Changes to a nanobody against an EF-hand domain-containing protein from Neobacillus

Target sequence: MIENNVLGFHKVCVYSLKMKPKEFVFIFAKNEQEANQFYKKTFQQMPMNCHEYYLDFKFTRGDGVISFREMRKEFESFPAIAGYFRR

Starting nanobody, numbered sequentially along its chain like the target: QVQLQESGGGLVQAGGSLRLSCTASGRTGSIGLSGWFRQAPGKEREFVATVNASGDRTDYADSVKGRFTISRDNAKNTVYLQMNSLKPEDTAVYYCAAFGMFDGGGGGPTAYWGQGTQVTVSS

Predicted starting complex, target first:
């Protein structure tokens, strides 16, 4: 039981899904198909594209630095929306 | 943290109108996208509408296009859903949602949900 949960987390990646020019959502999912399906269920539209993103990409959050790999640990279930981004 | 408070639900006859409001409090500057979702009994929650933080980009489910309008008043931290030409099929609990910028928080969740407000459309 515990080992299955650990193995399940290791298969979850992060995807960047383009909603519109300059607007994106990041989704944690097992693969591109699940990311696209979750996006479609959530927004009832297809994203313009979907790309696997680097889990170890680091960004400022609050007064600290975090990666998507570290952020993933904050979630109890997948797929899930990691966050919205606008350029 | 962001807290969302919905209001404006109620009972209305088919063909009627309602306006839902969703007021955000807390770290509202971290919100990048706001929206409305709904859930009818025995069904999965479904998307209704979204609006971005600046208010200039909106999206709608096909089932509500032309009848519902989402808008926001940033001075009041409030998002509205104007619902016109209501049908019995619009009967559901309506939930306000806000999606934070991926880099905008001090930890914790990136999706926030209100408690829901009931909309009942009678024939």
């Amino acid at each position: 039981m515990i080992e299955n949960n650990v193995l399940g987390f290791h298969k979850v990646c992060v995807y960047s899904l383009k909603m519109k020019p300059k607007e994106f959502v990041f989704i944690f999912a097992k693969n591109e198909q699940e990311a696209n399906q979750f996006y479609k269920k959530t927004f009832q539209q297809m994203p313009m594209n979907c790309h696997e993103y680097y889990l170890d990409f680091k960004f400022t959050r609050g007064d600290g630095v975090i990666s998507f790999r570290e952020m993933r640990k904050e979630f109890e279930s997948f797929p899930a929306i990691a966050g919205y981004f606008r350029r | 943290q962001v807290q969302l408070q919905e209001s404006g639900g109620g009972l209305v006859q088919a063909g009627g109108s309602l306006r839902l409001s969703c007021t955000a409090s807390g770290r509202t500057g971290s919100i990048g996208l706001s929206g409305w979702f709904r859930q009818a009994p025995g069904k999965e929650r479904e998307f209704v509408a979204t609006v971005n933080a600046s208010g200039d980009r909106t999206d709608y489910a096909d089932s509500v296009k032309g009848r519902f309008t989402i808008s926001r008043d940033n001075a009041k931290n409030t998002v509205y859903l104007q619902m016109n030409s209501l049908k019995p099929e619009d009967t559901a609990v309506y939930y306000c949602a806000a999606f934070g910028m991926f880099d905008g928080g001090g930890g914790g969740p990136t999706a926030y949900w209100g408690q829901g407000t009931q909309v009942t459309v009678s024939s």

The structures and shifts in binding described here are all computed predictions rather than experimental observations.

1. R57Y/F99V is predicted to destabilize the complex relative to the starting design. In CDR2, the binder's R57 forms a salt bridge with target E23 and a hydrogen bond to the backbone of P21, while its F99, in CDR3, rests against target I81. Tyrosine gives up the charge and valine much of the reach, so either could be costly, but the variant has no reliable pose to examine. The starting design remains the running best.

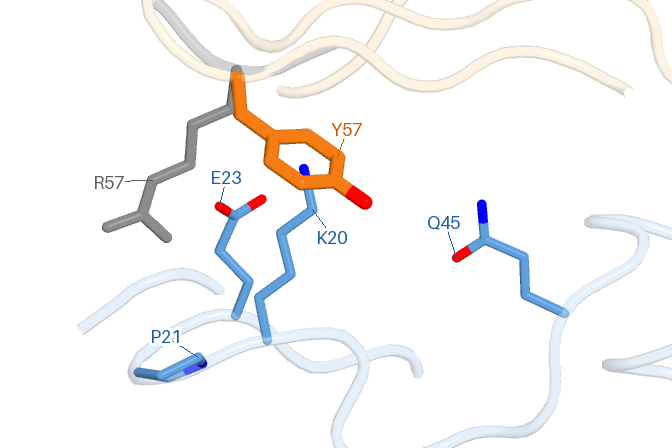
R57Y near target K20, P21, E23 and Q45, with the variant laid onto the earlier pose, the old side chain gray, the new one orange and target residues blue. Each close-up shows one of several predicted models, with close polar atoms joined by dashes; the text counts only contacts that most of the models share.

2. F102L/P109N is predicted to stabilize the complex greatly. The binder's F102, in CDR3, occupies a hydrophobic pocket formed by target F26, F59, F68, G83 and F85, with a backbone hydrogen bond to Y84. Leucine keeps that bond and most of those neighbors, exchanging F85 for M71 and A82, so its branched shape may fit better than a flat ring. Binder P109 has no lasting contact and N109 only grazes target F75, though the two changes are not separated. Both are carried forward.

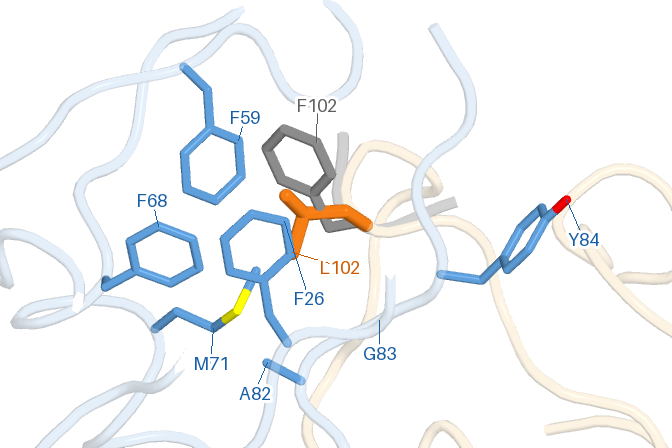
F102L among target F26, F59, F68, M71, A82, G83 and Y84.

3. With G32Q/D56Y, the prediction is a strongly destabilized complex. The binder's G32, in CDR1, just brushes target Y84, and its D56, in CDR2, forms a salt bridge with target R86. The variant cannot be placed with confidence. Tyrosine cannot supply that ion pair, and glutamine may crowd a spot suited to glycine. Neither change is kept.

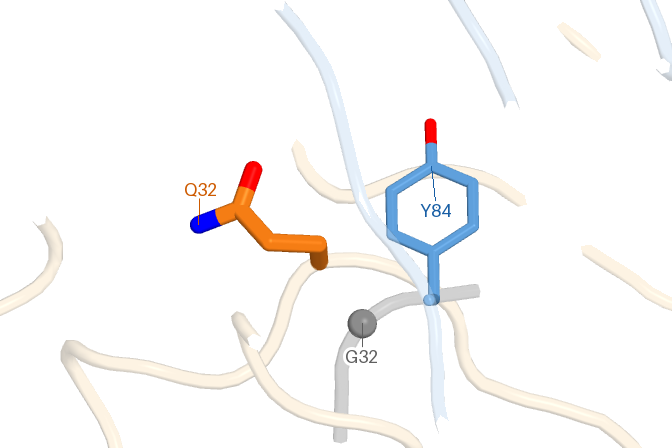
G32Q beside target Y84.

4. R57S/G107R is predicted to stabilize the complex. The binder's R57 pairs with target E23, but also brings its positive charge close to K22 and R86. Serine avoids that repulsion and hydrogen-bonds to both K20 and E23. In CDR3, R107 lies against target E74, which the glycine hardly reached, and binder G106 gains a backbone hydrogen bond to target R61. Either site could supply the gain, and this variant becomes the running best.

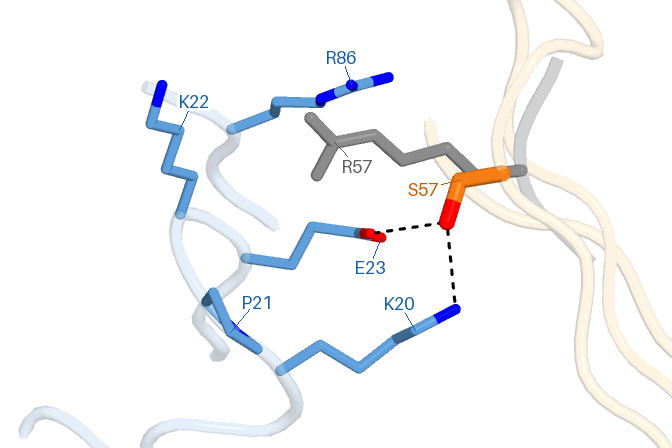
R57S with target K20, P21, K22, E23 and R86.

5. G32F/G105L is predicted to destabilize the complex severely. The binder's new F32 meets target I81 and Y84, but the pose shifts: binder L33 loses target M19 and Y84, and binder F99 loses I81. L105 only skims target E74. CDR3 picks up contacts with target F75, I81 and G83, apparently too little to compensate. The added bulk seems to displace useful packing, and both glycines stay.

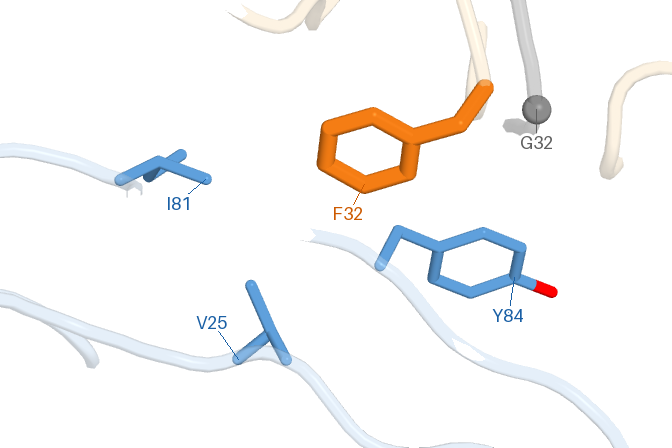
G32F with target V25, I81 and Y84.

6. Against the running best, S57R/D103Y is predicted to destabilize the complex. Restoring the binder's arginine recovers the salt bridge to target E23, but gives up the hydrogen bond to K20 and again puts a positive charge beside R86. Binder Y103 leans on target F59 and F85, without the backbone hydrogen bond that D103 makes to G62. The result fits a preference for serine at 57, although the lost backbone bond could equally explain it. The pair is dropped.

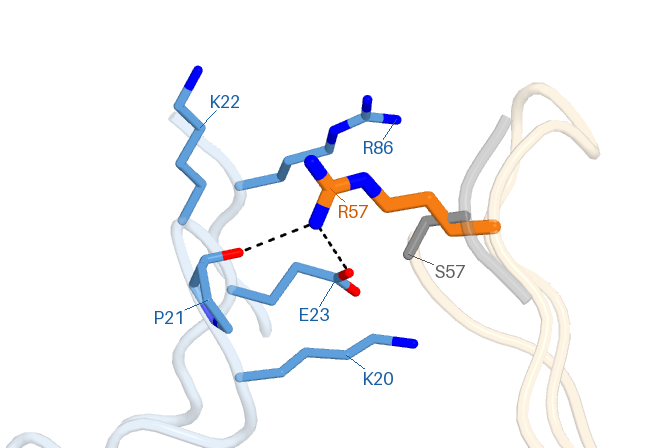
S57R with target K20, P21, K22, E23 and R86.

7. L102F/G105H is likewise predicted to destabilize the complex. Back in the pocket, the binder's phenylalanine touches target F85 and loses M71 and A82. Binder H105 settles against target G62 and D103 reaches target F59, but the backbone bond from binder G106 to target R61 disappears. This supports leucine at 102, with the caveat that histidine may disturb the loop. The running best is unchanged.

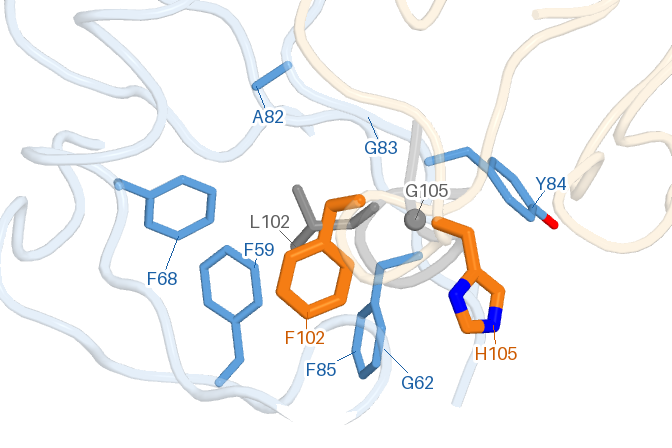
L102F/G105H with target F59, G62, F68, A82, G83, Y84 and F85.

8. A large destabilization is predicted for L102D/N109W. No trustworthy pose emerges, so the explanation rests on chemistry. Aspartate at binder position 102 would have to shed its water to enter a pocket of target phenylalanines and methionine, which is usually expensive. Tryptophan also adds considerable bulk where binder N109 makes only glancing contact with target F75. Both changes are discarded.

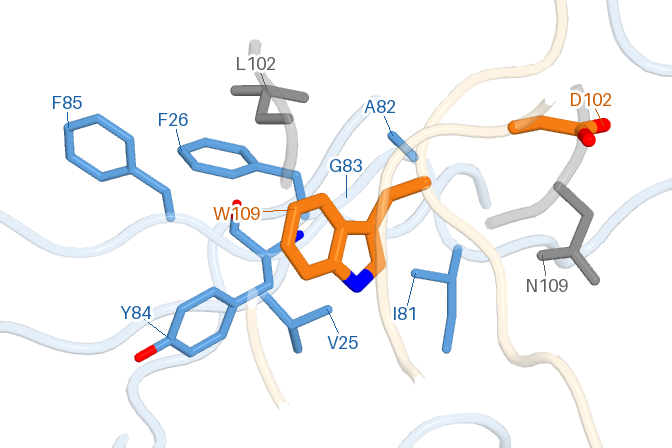
L102D/N109W, laid onto the earlier pose, with target V25, F26, I81, A82, G83, Y84 and F85.

9. L33W/D103H is predicted to destabilize the complex sharply. The binder's W33 keeps leucine's contacts with target M19 and Y84 and adds F43. Its H103 retains the backbone bond to target G62, hydrogen-bonds to T60 and lies against F59 and F85. These contacts do not explain the loss, and they show that a busier interface need not be a more favorable one. Binder L33 and D103 remain.

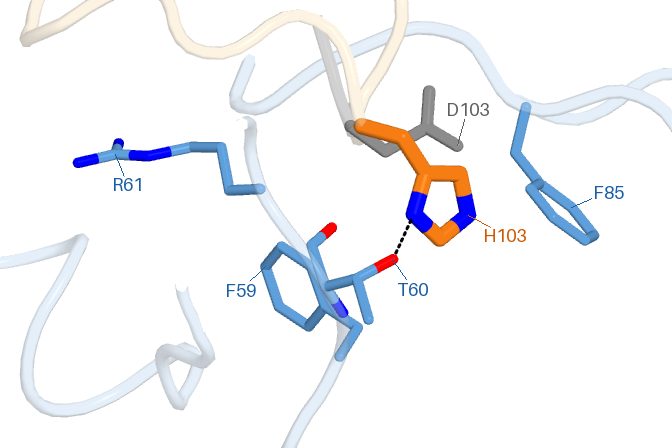
D103H with target F59, T60, R61 and F85.

10. For L102Q/G105E, the model predicts a heavily destabilized complex. The binder's Q102 leaves the pocket and merely brushes target R61 and E74, while E105 finds no steady partner. Backbone bonds from binder G100 and L102 to target Y84 are lost, as is the one from G106 to target R61. Binder M101 now meets target F59 and G83, but seems a poor substitute. A polar amide probably cannot hold the loop in this greasy site, and the pair is set aside.

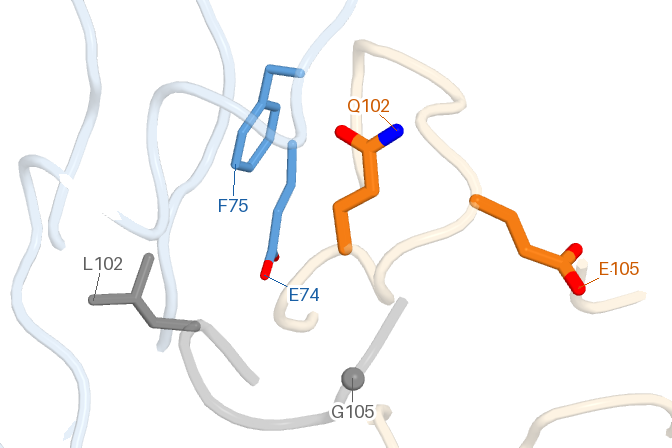
L102Q/G105E with target E74 and F75, the old binder laid onto the new pose.

11. F99Y/L102M is predicted to destabilize the complex. In the running best, binder F99 contacts target T42, F43 and I81; tyrosine keeps the last two and loses T42. Binder M102 stays in the pocket and preserves the backbone bond to target Y84, but trades M71 for F85, as phenylalanine does. Both changes are conservative, and either the added hydroxyl or the unbranched chain may fit less well. Neither is adopted.

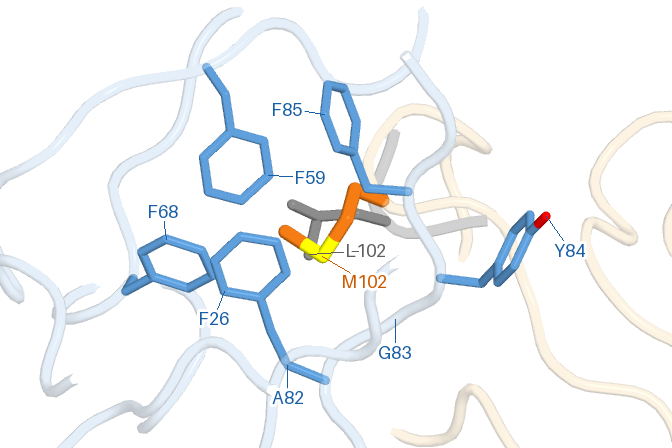
L102M with target F26, F59, F68, A82, G83, Y84 and F85.

12. D59G/L102M also comes out as destabilizing in the prediction. The binder's D59, in CDR2, is by now only lightly in touch with target K20 and Q45, and glycine retains just the brush with K20. Binder M102 again reaches target F85 and misses M71, this time losing A82 too. The recurring pattern suggests that methionine fits less well than leucine, though removing an acid near a lysine may contribute. The running best stands.

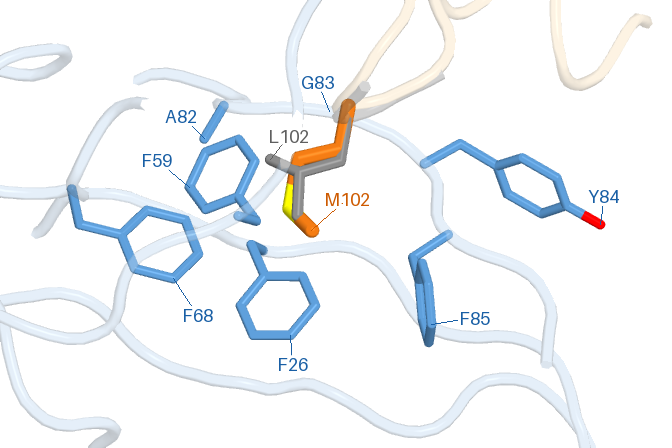
L102M among target F26, F59, F68, A82, G83, Y84 and F85.

13. L102N/D103E is predicted to destabilize the complex by a wide margin. Asparagine is near leucine in size, yet binder N102 contacts only target F59 and F85 and loses the backbone bond to Y84. Binder E103 lies along target R61 without the bond to G62, and binder G106 no longer bonds to R61. As with glutamine, a polar group at 102 probably unseats the surrounding loop. Neither change goes forward.

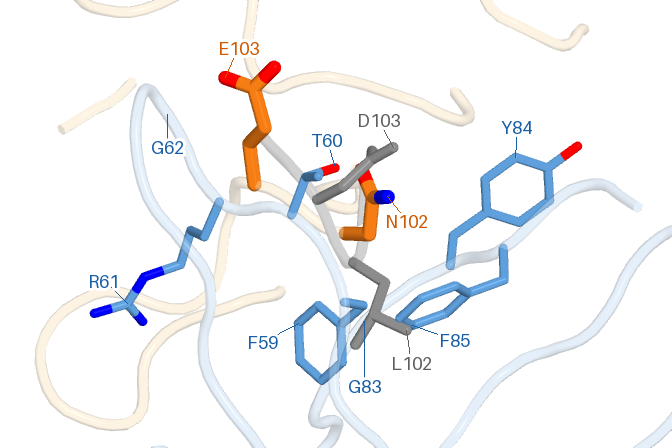
L102N/D103E with target F59, T60, R61, G62, G83, Y84 and F85.

14. The complex is predicted to be greatly destabilized by L102W/G108L. The variant has no dependable pose. Tryptophan at binder position 102 is hydrophobic but may be too large for the pocket. Binder G108 passes close to target E74, F75 and I81, where a leucine could crowd the surface or restrict the loop. The running best keeps L102 and G108.

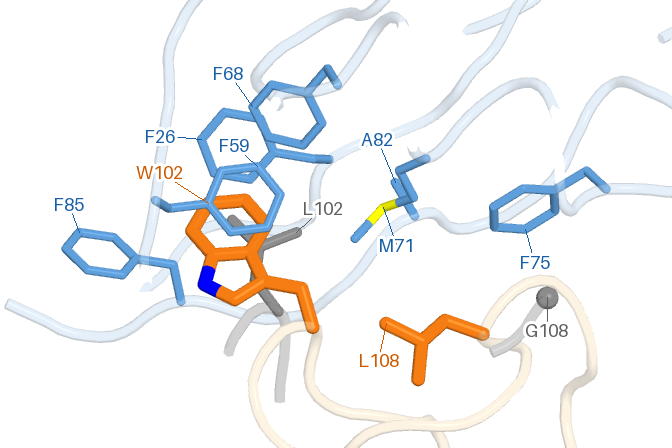
L102W/G108L with target F26, F59, F68, M71, F75, A82 and F85.

15. S57N/F99R is predicted to be strongly destabilizing. Its pose is too uncertain to read contacts from. Arginine would put a charge where binder F99 covers the largely nonpolar patch of target T42, F43 and I81, which seems the likelier problem. Asparagine can hydrogen-bond, but may not match the geometry of binder S57 with target K20 and E23. The pair is rejected.

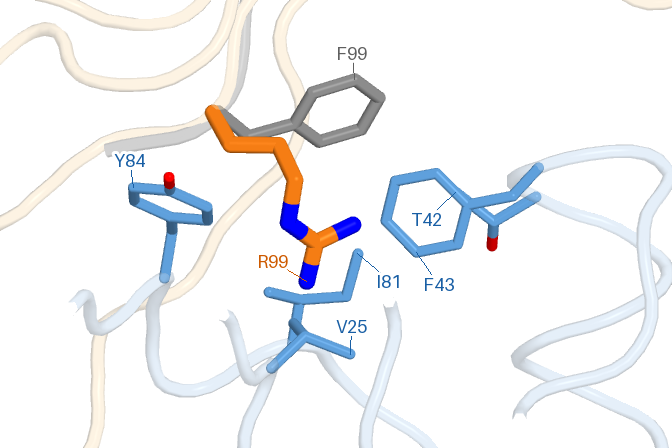
F99R, laid onto the earlier pose, with target V25, T42, F43, I81 and Y84.

16. S57E/R107F is predicted to destabilize the complex. The binder's E57 gains a salt bridge with target K20 but sits near the like charge of E23. This mirrors arginine's difficulty: on a patch of mixed charge, either sign attracts one neighbor and can repel another. Binder F107 still lies against target E74, though it lacks the positive charge that could complement this acid. S57 and R107 are retained.

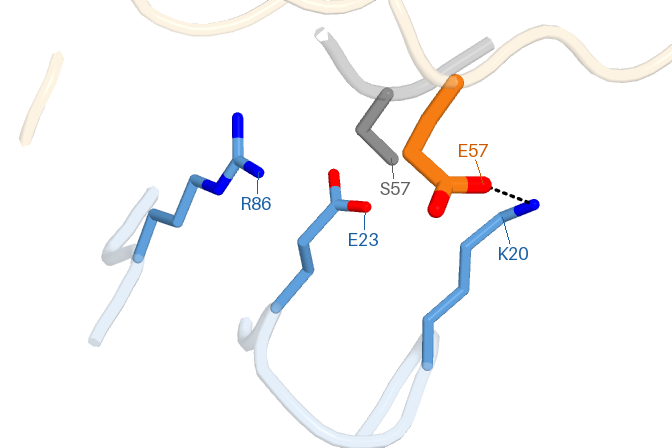
S57E with target K20, E23 and R86.

17. G32Y/G106S brings a large predicted destabilization. The model cannot settle on a pose. Like glutamine and phenylalanine before it, tyrosine at binder position 32 may need more room than there is beside target Y84, although each arrives with a second change. Serine at binder position 106 could alter the backbone shape that lets glycine bond to target R61. Both positions remain glycine.

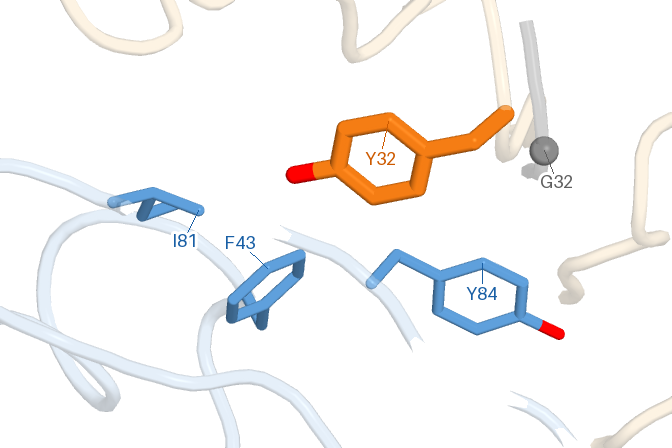
G32Y with target F43, I81 and Y84.

18. G100L/G104S is predicted to stabilize the complex. The binder's L100 keeps the glycine's backbone bond to target Y84, and S104, like G104, only grazes target R61. The contacts offer no explanation for the gain. One possibility is that replacing these glycines makes CDR3 less flexible, lowering the cost of ordering it on the target. Both changes join the running best.

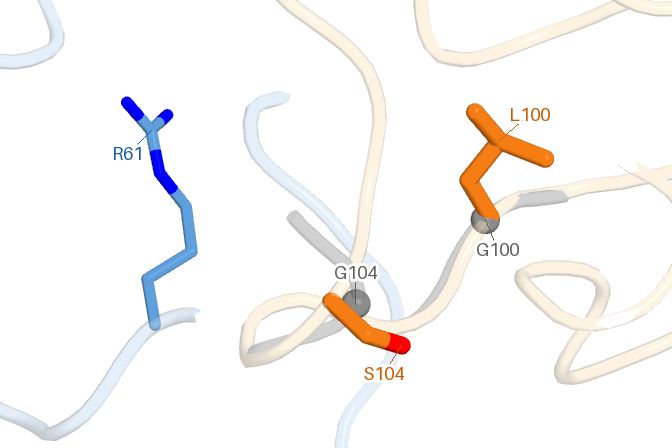
G100L/G104S near target R61.

The best design overall is that of step 18. It carries R57S/G100L/F102L/G104S/G107R/P109N, has a confidently modelled interface, and is predicted to form a much more stable complex than the starting nanobody.

Final sequence: QVQLQESGGGLVQAGGSLRLSCTASGRTGSIGLSGWFRQAPGKEREFVATVNASGDSTDYADSVKGRFTISRDNAKNTVYLQMNSLKPEDTAVYYCAAFLMLDSGGRGNTAYWGQGTQVTVSS

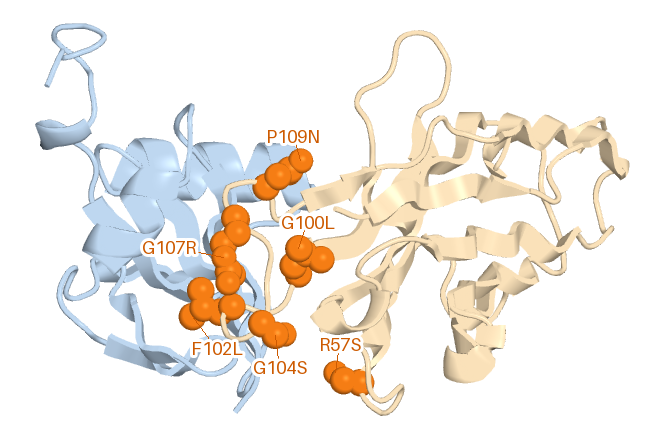
The whole final complex, with the target pale blue, the binder pale orange and side chains that differ from the start as orange spheres.

The predictions favor a binder whose CDR3 places a medium-sized, branched hydrophobic side chain in the pocket of target F26, F59, F68, M71, A82 and G83. Leucine at binder position 102 does best; variants with phenylalanine or methionine fall behind, and those with polar, charged or very large residues fall far behind. Backbone hydrogen bonds hold the loop around it, from binder 100 and 102 to target Y84 and from D103 to target G62, while binder T110 bonds to the backbone of target I81. Binder F99 and L33 provide nonpolar cover for target T42, F43 and I81 and for M19 and Y84, respectively, and framework F37 and F47 meet target F43 and Q45.

At the charged edge, the models favor a small, neutral hydrogen-bonding residue, S57, between target K20 and E23, and an acid, D56, facing target R86. Binder R107 belongs to a favorable pair, but its role is uncertain, since it ends up against the like-charged target R61. The predictions argue against charge at binder positions 57, 99 and 102, aromatic rings at 103, and bulk at 32 or 105 to 108, even though the glycines at 100 and 104 accept replacement. Because every step combines two changes, these preferences for individual positions remain inferences.